# Reading an Antibody Interface on Ribosomal Protein uL22

A single glutamate stands out in this binding site. It sits on a helix among leucine, alanine and threonine, an acid on an otherwise mostly uncharged stretch, and both chains of the antibody reach for it. The helix belongs to the bacterial large ribosomal subunit protein uL22, the target here. The binder is an antibody Fv, made of a heavy chain (HC) and a light chain (LC). The structures and the binding effects described below are all computer predictions, not measurements, and whether any of these designs truly binds is unknown.

Target, uL22: MEARAYLRNARIAPRKVQIVLDLIRNKPVDIALATLELTPKAASPMVAKLLKSAMANAENNHNMNKDDLYVSECFVCPGPIMKRVMPRAQGRAFRILKRTSHITLVVKEKE

Starting design, HC then LC: VH: EVQLVESGGGLVKPGGSLKLSCAASGFTISDYDMSWVRQTPEKRLELVAHIYSHNGRTYYPDTVKGRFTISRDNAKNTLYLQMSSLKSEDTAMYYCTRWMEYYRVFEYWGQGTTLTVSS VL: DIVMTQSHKFMSTSVGDRVSITCKASQDIGYGLAWYQQRPGQSPKLLIYSARKRATGVPDRFTGSGSGTDFTFTISSVQAEDLAVYYCQQFYSRSSTFGGGTKLEIK

The two are predicted to dock like this:
């Protein structure tokens, strides 16, 4: 069977998340964690935390063997665009757009 | 403090049997993946048995499958290796080990206990 | 099985020197590699995991590098207590195979 973990409204652009997800798809979870911890991308720490959550869900809620887990699916969808006002010196401010992401990790046991 | 203390090694004739023990302290053995790793006289290291913490499933390489059995007694906080049909190739120092969290690496090792299989 | 090869069984060095030990996997294992030190008369000790990360309490002079099939363990400034056999180990598969070991001799 499978176990899932979700992160909604992550404050990072979906394209930046996708690059990291492509590195871990179909890998054993401990290889995926090693890859994430060594990948100096902004999304790497949040994806690693999410992967640990999926592993915990597999054990606690689905009675799976966490030691044989692999990343069977992983994907990102665009979340809401956050509009921010950034103050500047000299009293000026401007509006910027911050993209967000909805991230899903799915793990399954190997044979 | 994590400690692993192996015992039960000795001299055994080919075809014989022996049970090794590993007393664990500083942690609960049912919470961690644990293994037996042996070191041959040629100083080669080999995984010989593994027990998964979550469900107690086991793994054995083909060289010992059917002859070795890893088990644990959670009440005594003790890991075991039951060995049977022993061969001269099984002569080694046997280490009890505990895996690192999240990784299949051997973080803690005992001092080892020696098995000699000789006629 | 994934075969781990350490091409040098012995290496000689001097205190203060930089030394590198290599390990080659028979297939791509990503970062699924660990390094162990075994001093004379002692049990193996984990030094490096995930190819490049130091275990807790391991001095900065010990580093790991590489990914895929080719891995290197480096001691930046050898100390007398670094006399040991060094083993690589893959954790890509559950068989957890080790390299044959490289004995570092200090002159």
């Amino acid at each position: 069977m499978e176990a899932r973990a979700y992160l909604r409204n992550a404050r990072i652009a979906p394209r930046k998340v996708q690059i990291v997800l492509d590195l871990i798809r179909n890998k054993p979870v401990d290889i995926a964690l090693a890859t994430l911890e060594l990948t100096p991308k902004a999304a790497s720490p949040m994806v690693a935390k999410l992967l640990k959550s999926a592993m915990a869900n597999a054990e606690n809620n689905h009675n799976m063997n966490k030691d044989d887990l692999y990343v069977s699916e992983c994907f990102v969808c665009p979340g809401p665009i956050m509009k921010r006002v950034m103050p500047r010196a000299q009293g000026r401010a401007f509006r910027i757009l911050k993209r967000t992401s909805h991230i899903t990790l799915v793990v399954k046991e190997k044979e | 403090e994590v400690q692993l203390v192996e015992s039960g090694g000795g001299l055994v004739k080919p075809g014989g049997s022996l049970k090794l023990s590993c007393a664990a302290s500083g942690f609960t053995i049912s919470d961690y993946d644990m293994s037996w790793v042996r070191q041959t006289p040629e100083k080669r290291l080999e995984l010989v048995a593994h027990i998964y913490s979550h469900n107690g499933r086991t793994y054995y390489p083909d060289t010992v499958k059917g002859r070795f059995t890893i088990s644990r007694d959670n009440a005594k906080n003790t890991l075991y290796l039951q060995m049977s049909s022993l061969k001269s190739e099984d002569t080694a120092m046997y280490y009890c080990t505990r895996w690192m969290e999240y990784y299949r690496v051997f973080e803690y090792w005992g001092q080892g206990t020696t098995l000699t299989v000789s006629s | 099985d994934i075969v781990m090869t350490q091409s040098h069984k012995f290496m000689s060095t001097s205190v203060g020197d930089r030394v590198s030990i290599t390990c080659k996997a028979s297939q791509d294992i990503g970062y699924g590699l660990a390094w162990y030190q075994q001093r004379p008369g002692q049990s193996p000790k984990l030094l490096i995991y995930s190819a490049r990360k130091r275990a807790t309490g391991v001095p900065d002079r010990f580093t790991g590098s590489g990914s895929g099939t080719d891995f290197t363990f480096t001691i930046s400034s050898v100390q007398a207590e670094d006399l040991a056999v060094y083993y690589c180990q893959q954790f890509y598969s559950r068989s957890s195979t080790f390299g044959g070991g490289t004995k570092l001799e200090i002159k």

Numbering runs sequentially along each chain, so it will not match standard antibody schemes.

The glutamate is E37 of the target. In the starting model, HC Y103 made an H-bond to it and LC K53 a salt bridge. Around it, HC Y102 and Y103 packed on target L33, while LC Y31, S50 and R52 covered A34, T35 and L38. Further along, LC F91 and Y92 lay on I31. The rest of the site was more polar: a loop carrying target N63, M64 and N65, then the acids D67 and D68. HC CDR-H2 covered much of that loop, and LC R94 paired with D68.

Each mutant below was built on the working design, meaning the best design so far, and compared with it.

## HC N55 to Y

The first mutation was N to Y at position 55 of the HC, in CDR-H2. The asparagine made only slight contact with target N65.

The predicted interaction between the target and this mutant suffered badly, so the starting design remained the working design. The model could not place the new tyrosine with confidence. A likely reason is size: tyrosine is much bulkier than asparagine and may not have fitted against the loop.

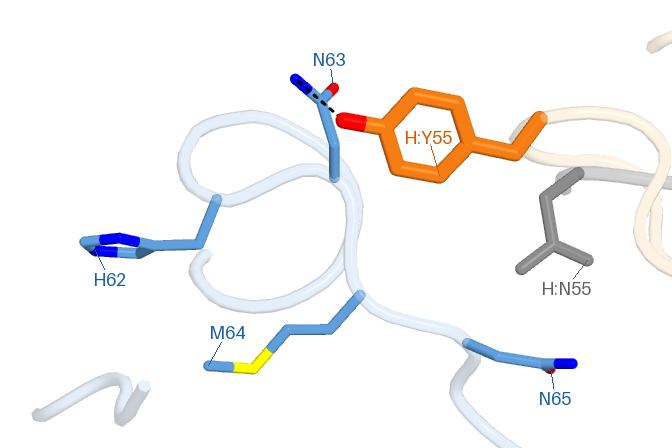
HC N55 to Y beside target residues H62, N63, M64 and N65, with the old side chain in gray, the new one in orange and the target's residues in blue. Dashes in these pictures mark polar contacts in a single prediction; the text follows the consensus of the predictions, so the two can differ.

## HC Y102 to H with LC S50 to E

This mutant carried two mutations. In CDR-H3, Y became H at HC position 102, where the tyrosine packed on target L33, K52 and M55. In CDR-L2, S became E at LC position 50, where the serine packed on A34.

The double mutant showed much poorer predicted binding, and the working design stood. Neither new side chain had a reliable position in the model. The glutamate may have been unwelcome because it brought negative charge to a helix that already carries E37, but the two mutations were made together and their effects cannot be separated.

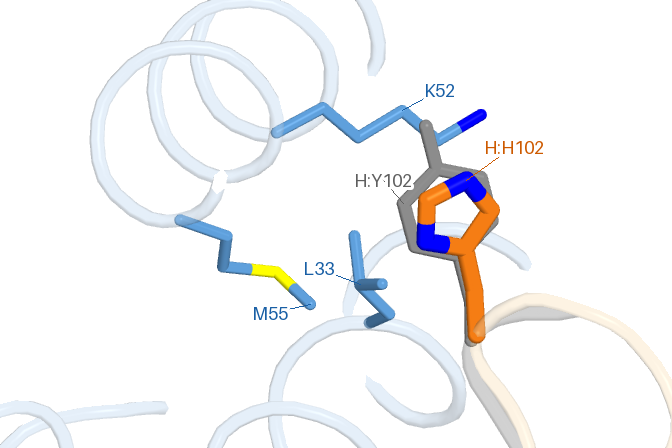
HC Y102 to H, laid onto the earlier design's pose, with target residues L33, K52 and M55.

## HC W99 to R

Next, W became R at HC position 99, in CDR-H3. The tryptophan had no steady contact with the target.

The short version for W to R at position 99: likely much better binding. This mutant became the working design. The new arginine formed a salt bridge with target D67, and the probable reason is simple charge pairing, a positive side chain meeting an acid where an uncharged one had found no partner.

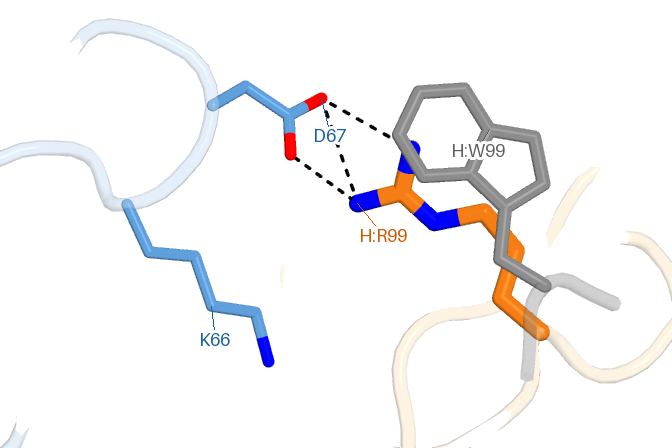
HC W99 to R with target residues K66 and D67.

## HC R99 to V with LC R52 to L

Two mutations came together again. At HC position 99, R became V, replacing the side chain that bridged to target D67. At LC position 52, in CDR-L2, R became L; the arginine there packed on L38.

The interaction between the target and this double mutant was predicted to suffer, and the working design was kept. V99 had no steady contact, while L52 still packed on L38. Nearby, HC R104 exchanged its salt bridge with D30 for one with D67 and lost its other contacts with D67, and HC N55 now packed on N63. Losing the positive charge at position 99 probably contributed, though the pairing leaves the share of each mutation open.

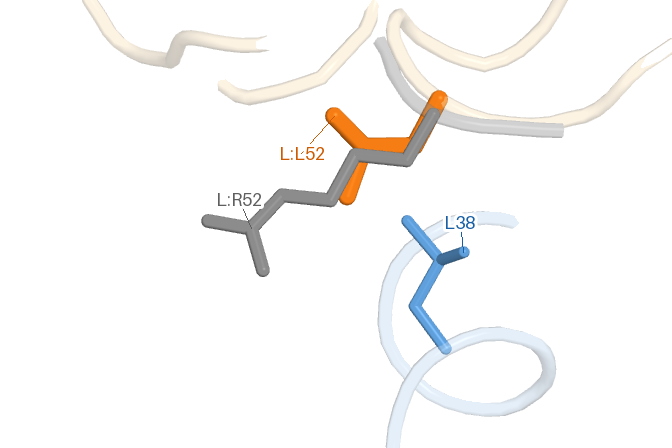
LC R52 to L with target residue L38.

## LC S50 to F

At LC position 50, S became F. The serine packed on target A34.

This mutant showed much poorer predicted binding, and the working design did not change. The phenylalanine actually touched more of the helix, packing on both A34 and L38. But LC Y31 lost its packing on T35 and LC F91 its packing on D30, while HC R104 gained a salt bridge with D67. The bulky ring may have pushed its neighbors out of place, although these contacts do not fully explain so large a drop.

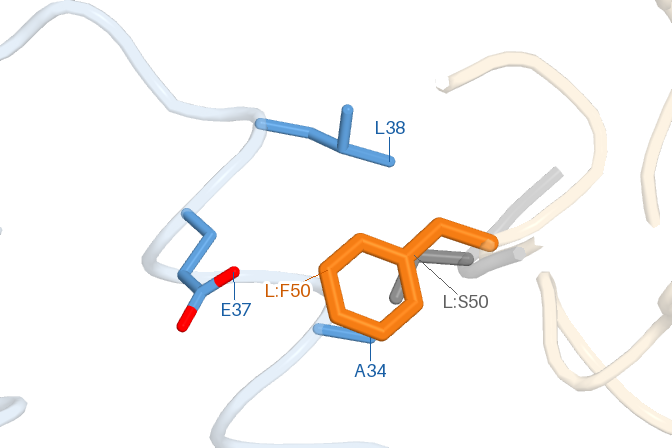
LC S50 to F with target residues A34, E37 and L38.

## HC Y102 to V

HC position 102 was now changed alone, from Y to V. The tyrosine packed on target L33, K52 and M55.

The short version for Y to V at position 102: likely worse binding. The working design was retained. The valine only grazed D30 and L33, leaving K52 and M55 uncovered. The backbone of HC E101 gained an H-bond to K66, but HC N55 lost its H-bond to N63 and LC R94 its packing on D67. Valine was probably too small to span the surface that the tyrosine had covered.

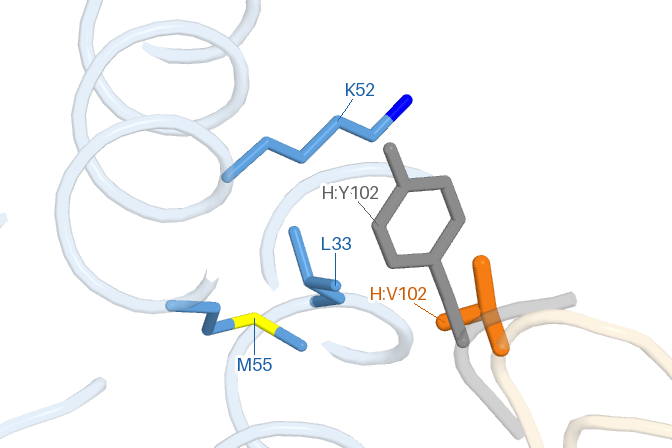
HC Y102 to V with target residues L33, K52 and M55.

## HC R99 to D

Here R became D at HC position 99, again replacing the salt bridge with target D67.

The predicted interaction between the target and this mutant suffered, and the working design stayed in place. D99 made no steady contact. HC R104 picked up a salt bridge with D67, which evidently did not make up for the loss. The likely reason is that an aspartate carries the same charge as D67 and so cannot pair with it.

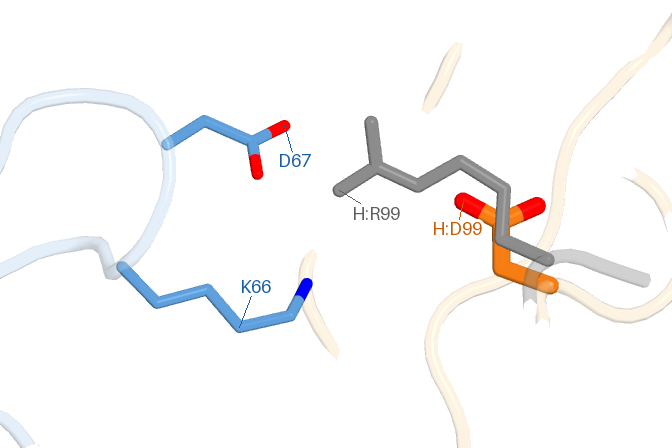
HC R99 to D with target residues K66 and D67.

## HC Y103 to N

At HC position 103, in CDR-H3, Y became N. The tyrosine packed on target D30, L33 and A34 and made an H-bond to E37.

This mutant showed poorer predicted binding and was not carried forward. The asparagine made only faint contact with D30. Elsewhere, the backbone of HC E101 gained an H-bond to K66 and HC R104 a salt bridge with D67, while HC N55 lost its H-bond to N63. The small, polar side chain probably could not replace the tyrosine's broad packing on L33 and A34.

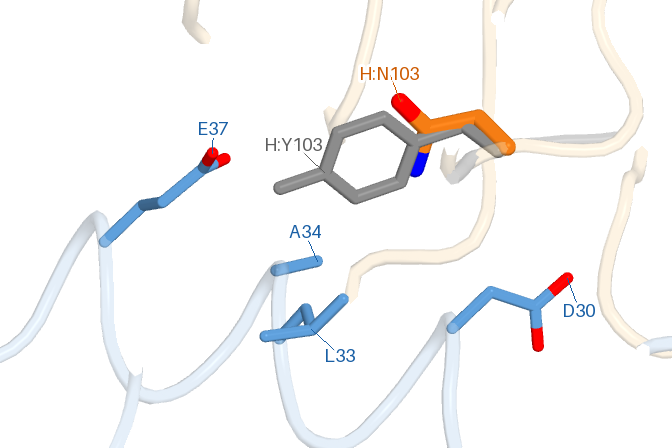
HC Y103 to N with target residues D30, L33, A34 and E37.

## HC Y103 to H with LC F91 to I

In this double mutant, Y became H at HC position 103, the residue that packed on target D30, L33 and A34 and H-bonded to E37. In CDR-L3, F became I at LC position 91, where the phenylalanine packed on D30 and I31.

The short version for this pair: likely much worse binding. The working design held. H103 kept the H-bond to E37 but none of the packing, and I91 barely met I31. HC R104 gained packing on D30 and a salt bridge with D67. Lost packing at both positions is the probable cause, with no way to say which mutation cost more.

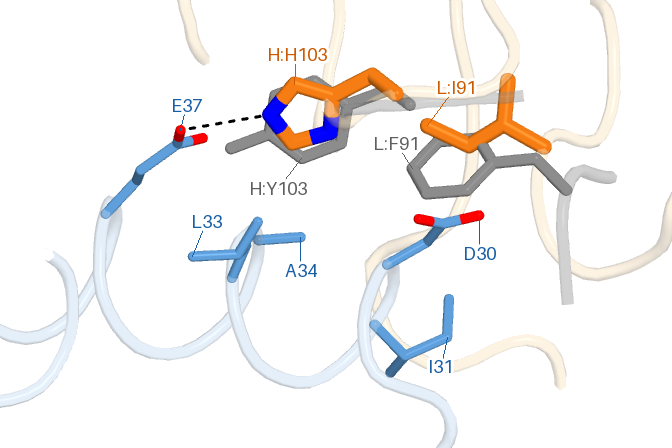
HC Y103 to H and LC F91 to I with target residues D30, I31, L33, A34 and E37.

## LC G32 to Y

At LC position 32, in CDR-L1, G became Y. The glycine lay close to target I31 with very little contact.

The interaction between the target and this mutant was predicted to suffer severely, so the working design was unchanged. The model gave no dependable position for the new tyrosine. Glycine has no side chain beyond a hydrogen, so a large ring was probably hard to fit at this spot.

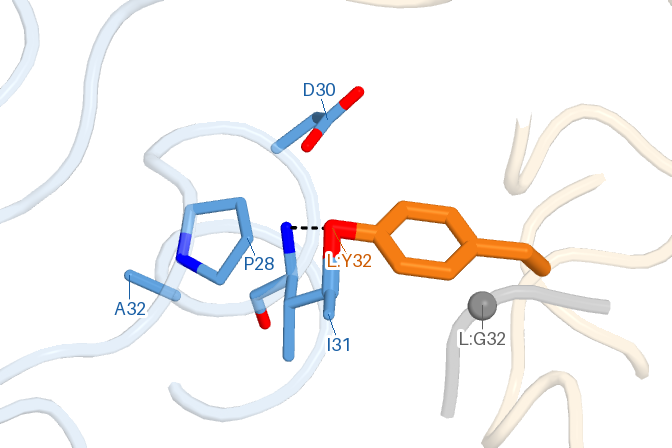
LC G32 to Y with target residues P28, D30, I31 and A32.

## LC Y31 to I

One position earlier in the same loop, Y became I at LC position 31. The tyrosine packed on target T35 and L38.

This mutant showed poorer predicted binding, and the working design remained. The isoleucine packed on A34 instead, and LC S50 lost its own contact with A34. HC R57 gained an H-bond to the backbone of N63. The smaller side chain, lacking an aromatic ring, probably covered less of the helix.

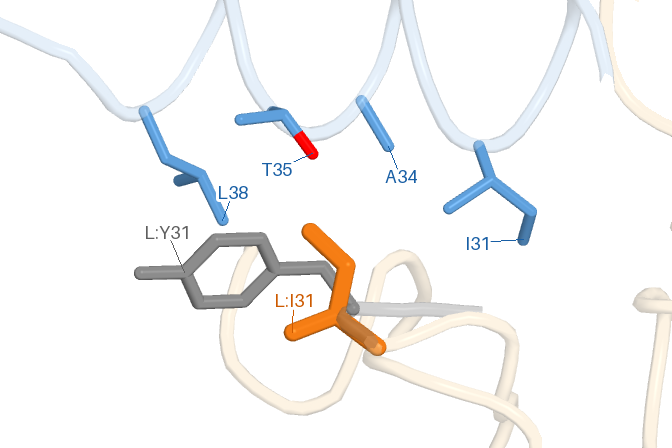
LC Y31 to I with target residues I31, A34, T35 and L38.

## LC G32 to Y with LC R94 to H

Two LC mutations were combined here. G became Y at position 32, which barely met target I31, and R became H at position 94, in CDR-L3, where the arginine packed on D67 and formed a salt bridge with D68.

The short version for this pair: likely much worse binding. Nothing was carried forward. Neither new side chain settled into a trustworthy position. Since G to Y at position 32 had already been predicted to be very costly alone, it may account for much of the drop, and the effect of the histidine remains unknown.

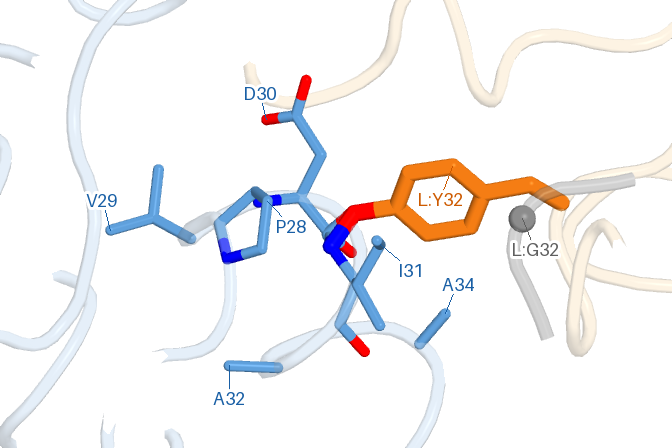
LC G32 to Y with target residues P28, V29, D30, I31, A32 and A34.

## LC S50 to N

At LC position 50, S became N. The serine packed on target A34.

The predicted interaction between the target and this mutant was essentially unaffected, and the working design kept its serine. The asparagine still packed on A34 and added an H-bond to E37, while LC R94 lost its packing on D67. The gain and the loss may roughly have cancelled.

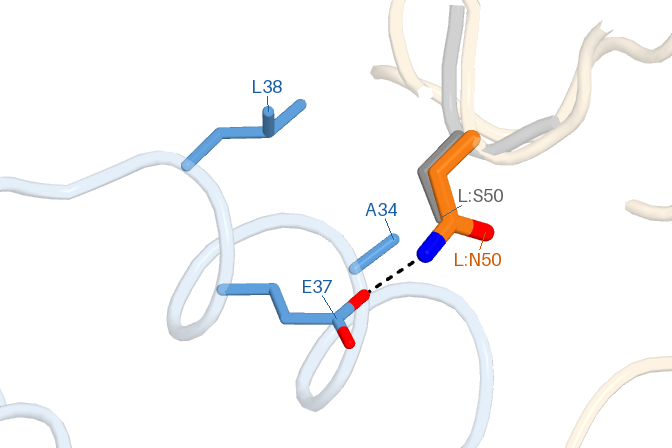
LC S50 to N with target residues A34, E37 and L38.

## HC Y52 to S

At HC position 52, in CDR-H2, Y became S. The tyrosine packed on target N65 and D67 and made an H-bond to D67.

This mutant showed better predicted binding and became the working design. The serine itself hardly met N65. Around it, HC H50 gained an H-bond to D67, and HC R57 packed on N65 and bridged to E109. HC N55 lost its H-bond to N63, and LC R94 its packing on D67. The smaller side chain may have made room for these neighbors, though the contacts alone do not prove it.

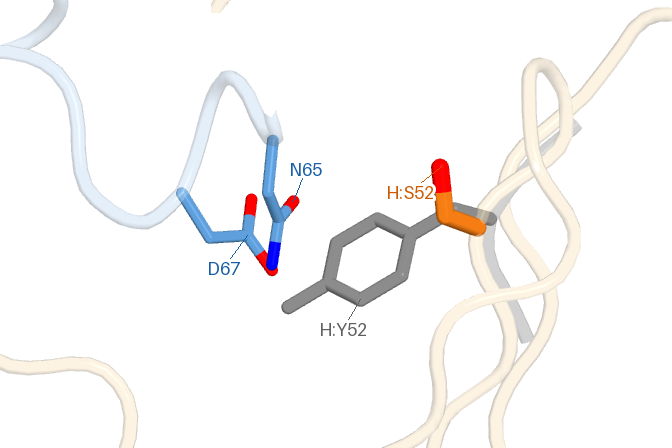
HC Y52 to S with target residues N65 and D67.

## HC R57 to H with HC Y103 to F

Two HC mutations came together. In CDR-H2, R became H at position 57, where the arginine packed on target N65 and bridged to E109. In CDR-H3, Y became F at position 103, where the tyrosine packed on D30, L33 and A34 and H-bonded to E37.

The short version for this pair: likely better binding. The double mutant became the working design. H57 still packed on N65 and H-bonded to the backbone of N63, giving up E109. F103 kept all its packing and lost only the H-bond to E37. HC S53 gained an H-bond to E59 and HC N55 one to the backbone of M64, while HC H54 lost its contacts with E59. The preserved aromatic packing probably helped the mutant tolerate the loss at E37, but the gain belongs to the pair.

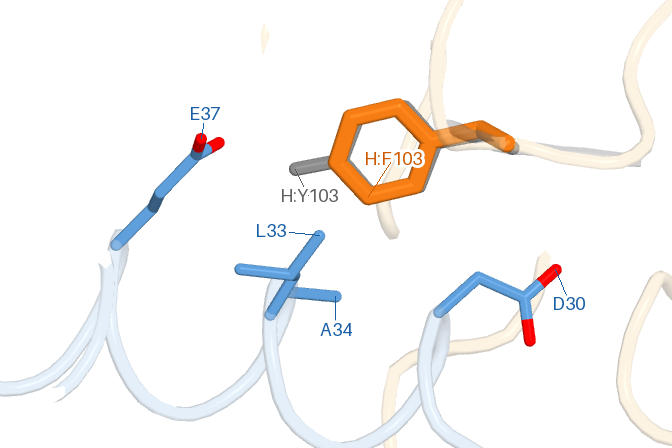
HC Y103 to F with target residues D30, L33, A34 and E37.

## HC D33 to Y with LC Y92 to W

In CDR-H1, D became Y at HC position 33. The aspartate formed a salt bridge with target K66 but lay close to two like charges, E59 and D67. In CDR-L3, Y became W at LC position 92, where the tyrosine packed on P28 and I31.

The interaction between the target and this double mutant was predicted to be about the same, so neither mutation was carried forward. Y33 made H-bonds to E59, N65 and the backbone of K66, and packed on K66 and D67. W92 packed just as the tyrosine had, and HC N55 gained packing on N63. The new contacts at position 33 may have been offset by the lost salt bridge.

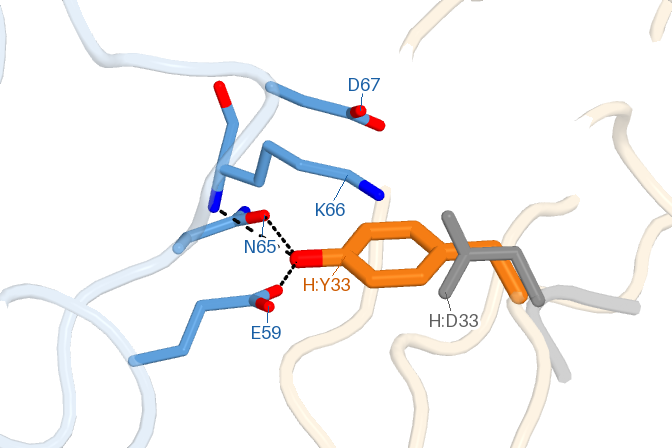
HC D33 to Y with target residues E59, N65, K66 and D67.

## The best design

The best design overall was the mutant with HC R57 to H and Y103 to F, built on the earlier W99 to R and Y52 to S. It differed from the start at those four HC positions, its LC was unchanged, and it was predicted to bind far better than the starting design.

Best design, HC then LC: VH: EVQLVESGGGLVKPGGSLKLSCAASGFTISDYDMSWVRQTPEKRLELVAHISSHNGHTYYPDTVKGRFTISRDNAKNTLYLQMSSLKSEDTAMYYCTRRMEYFRVFEYWGQGTTLTVSS VL: DIVMTQSHKFMSTSVGDRVSITCKASQDIGYGLAWYQQRPGQSPKLLIYSARKRATGVPDRFTGSGSGTDFTFTISSVQAEDLAVYYCQQFYSRSSTFGGGTKLEIK

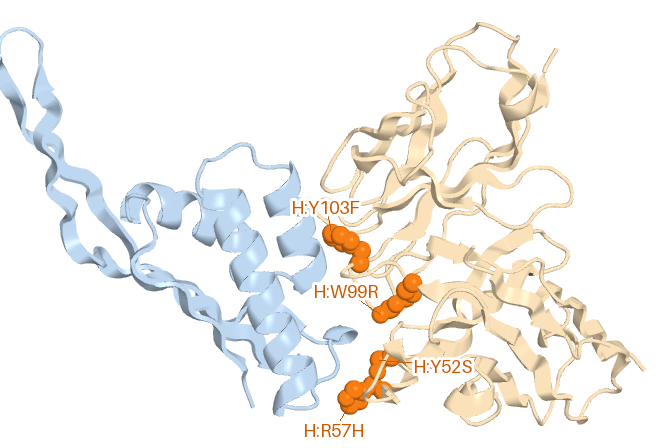
The whole complex of the best design, with the target in pale blue, the binder in pale orange and the side chains that differ from the start as orange spheres.

## What this target wants from a binder

The predictions favored positive charge facing the target's acids. HC position 99 gave the clearest case: arginine, paired with D67, was preferred to tryptophan and aspartate, and to valine in a double mutant. HC R104, LC K53 and LC R94 also paired with acids in the best model, but the first two were never varied, and R94 was changed only alongside a costly partner.

Over the helix, the predictions favored broad aromatic side chains. HC position 102 did better with tyrosine than with valine. HC position 103 did better with an aromatic ring that packs on L33 and A34 than with asparagine. Phenylalanine served there in a favorable pair, so the H-bond to E37 looks less important than the packing. LC position 31 preferred tyrosine to isoleucine. LC F91 may matter in the same way, but it was tested only in a pair.

Other positions called for restraint. LC position 32 favored glycine, and LC position 50 favored something small, with serine and asparagine about equal and phenylalanine much worse. In CDR-H2, asparagine suited position 55 far better than tyrosine, and serine suited position 52 better than tyrosine. Histidine at position 57 was acceptable at least alongside F103.

What to avoid, then, is bulk where the fit is tight, negative charge facing D67, and small side chains where a ring should cover the helix. All of this is what the predictions favor, and only experiments could show whether uL22 agrees.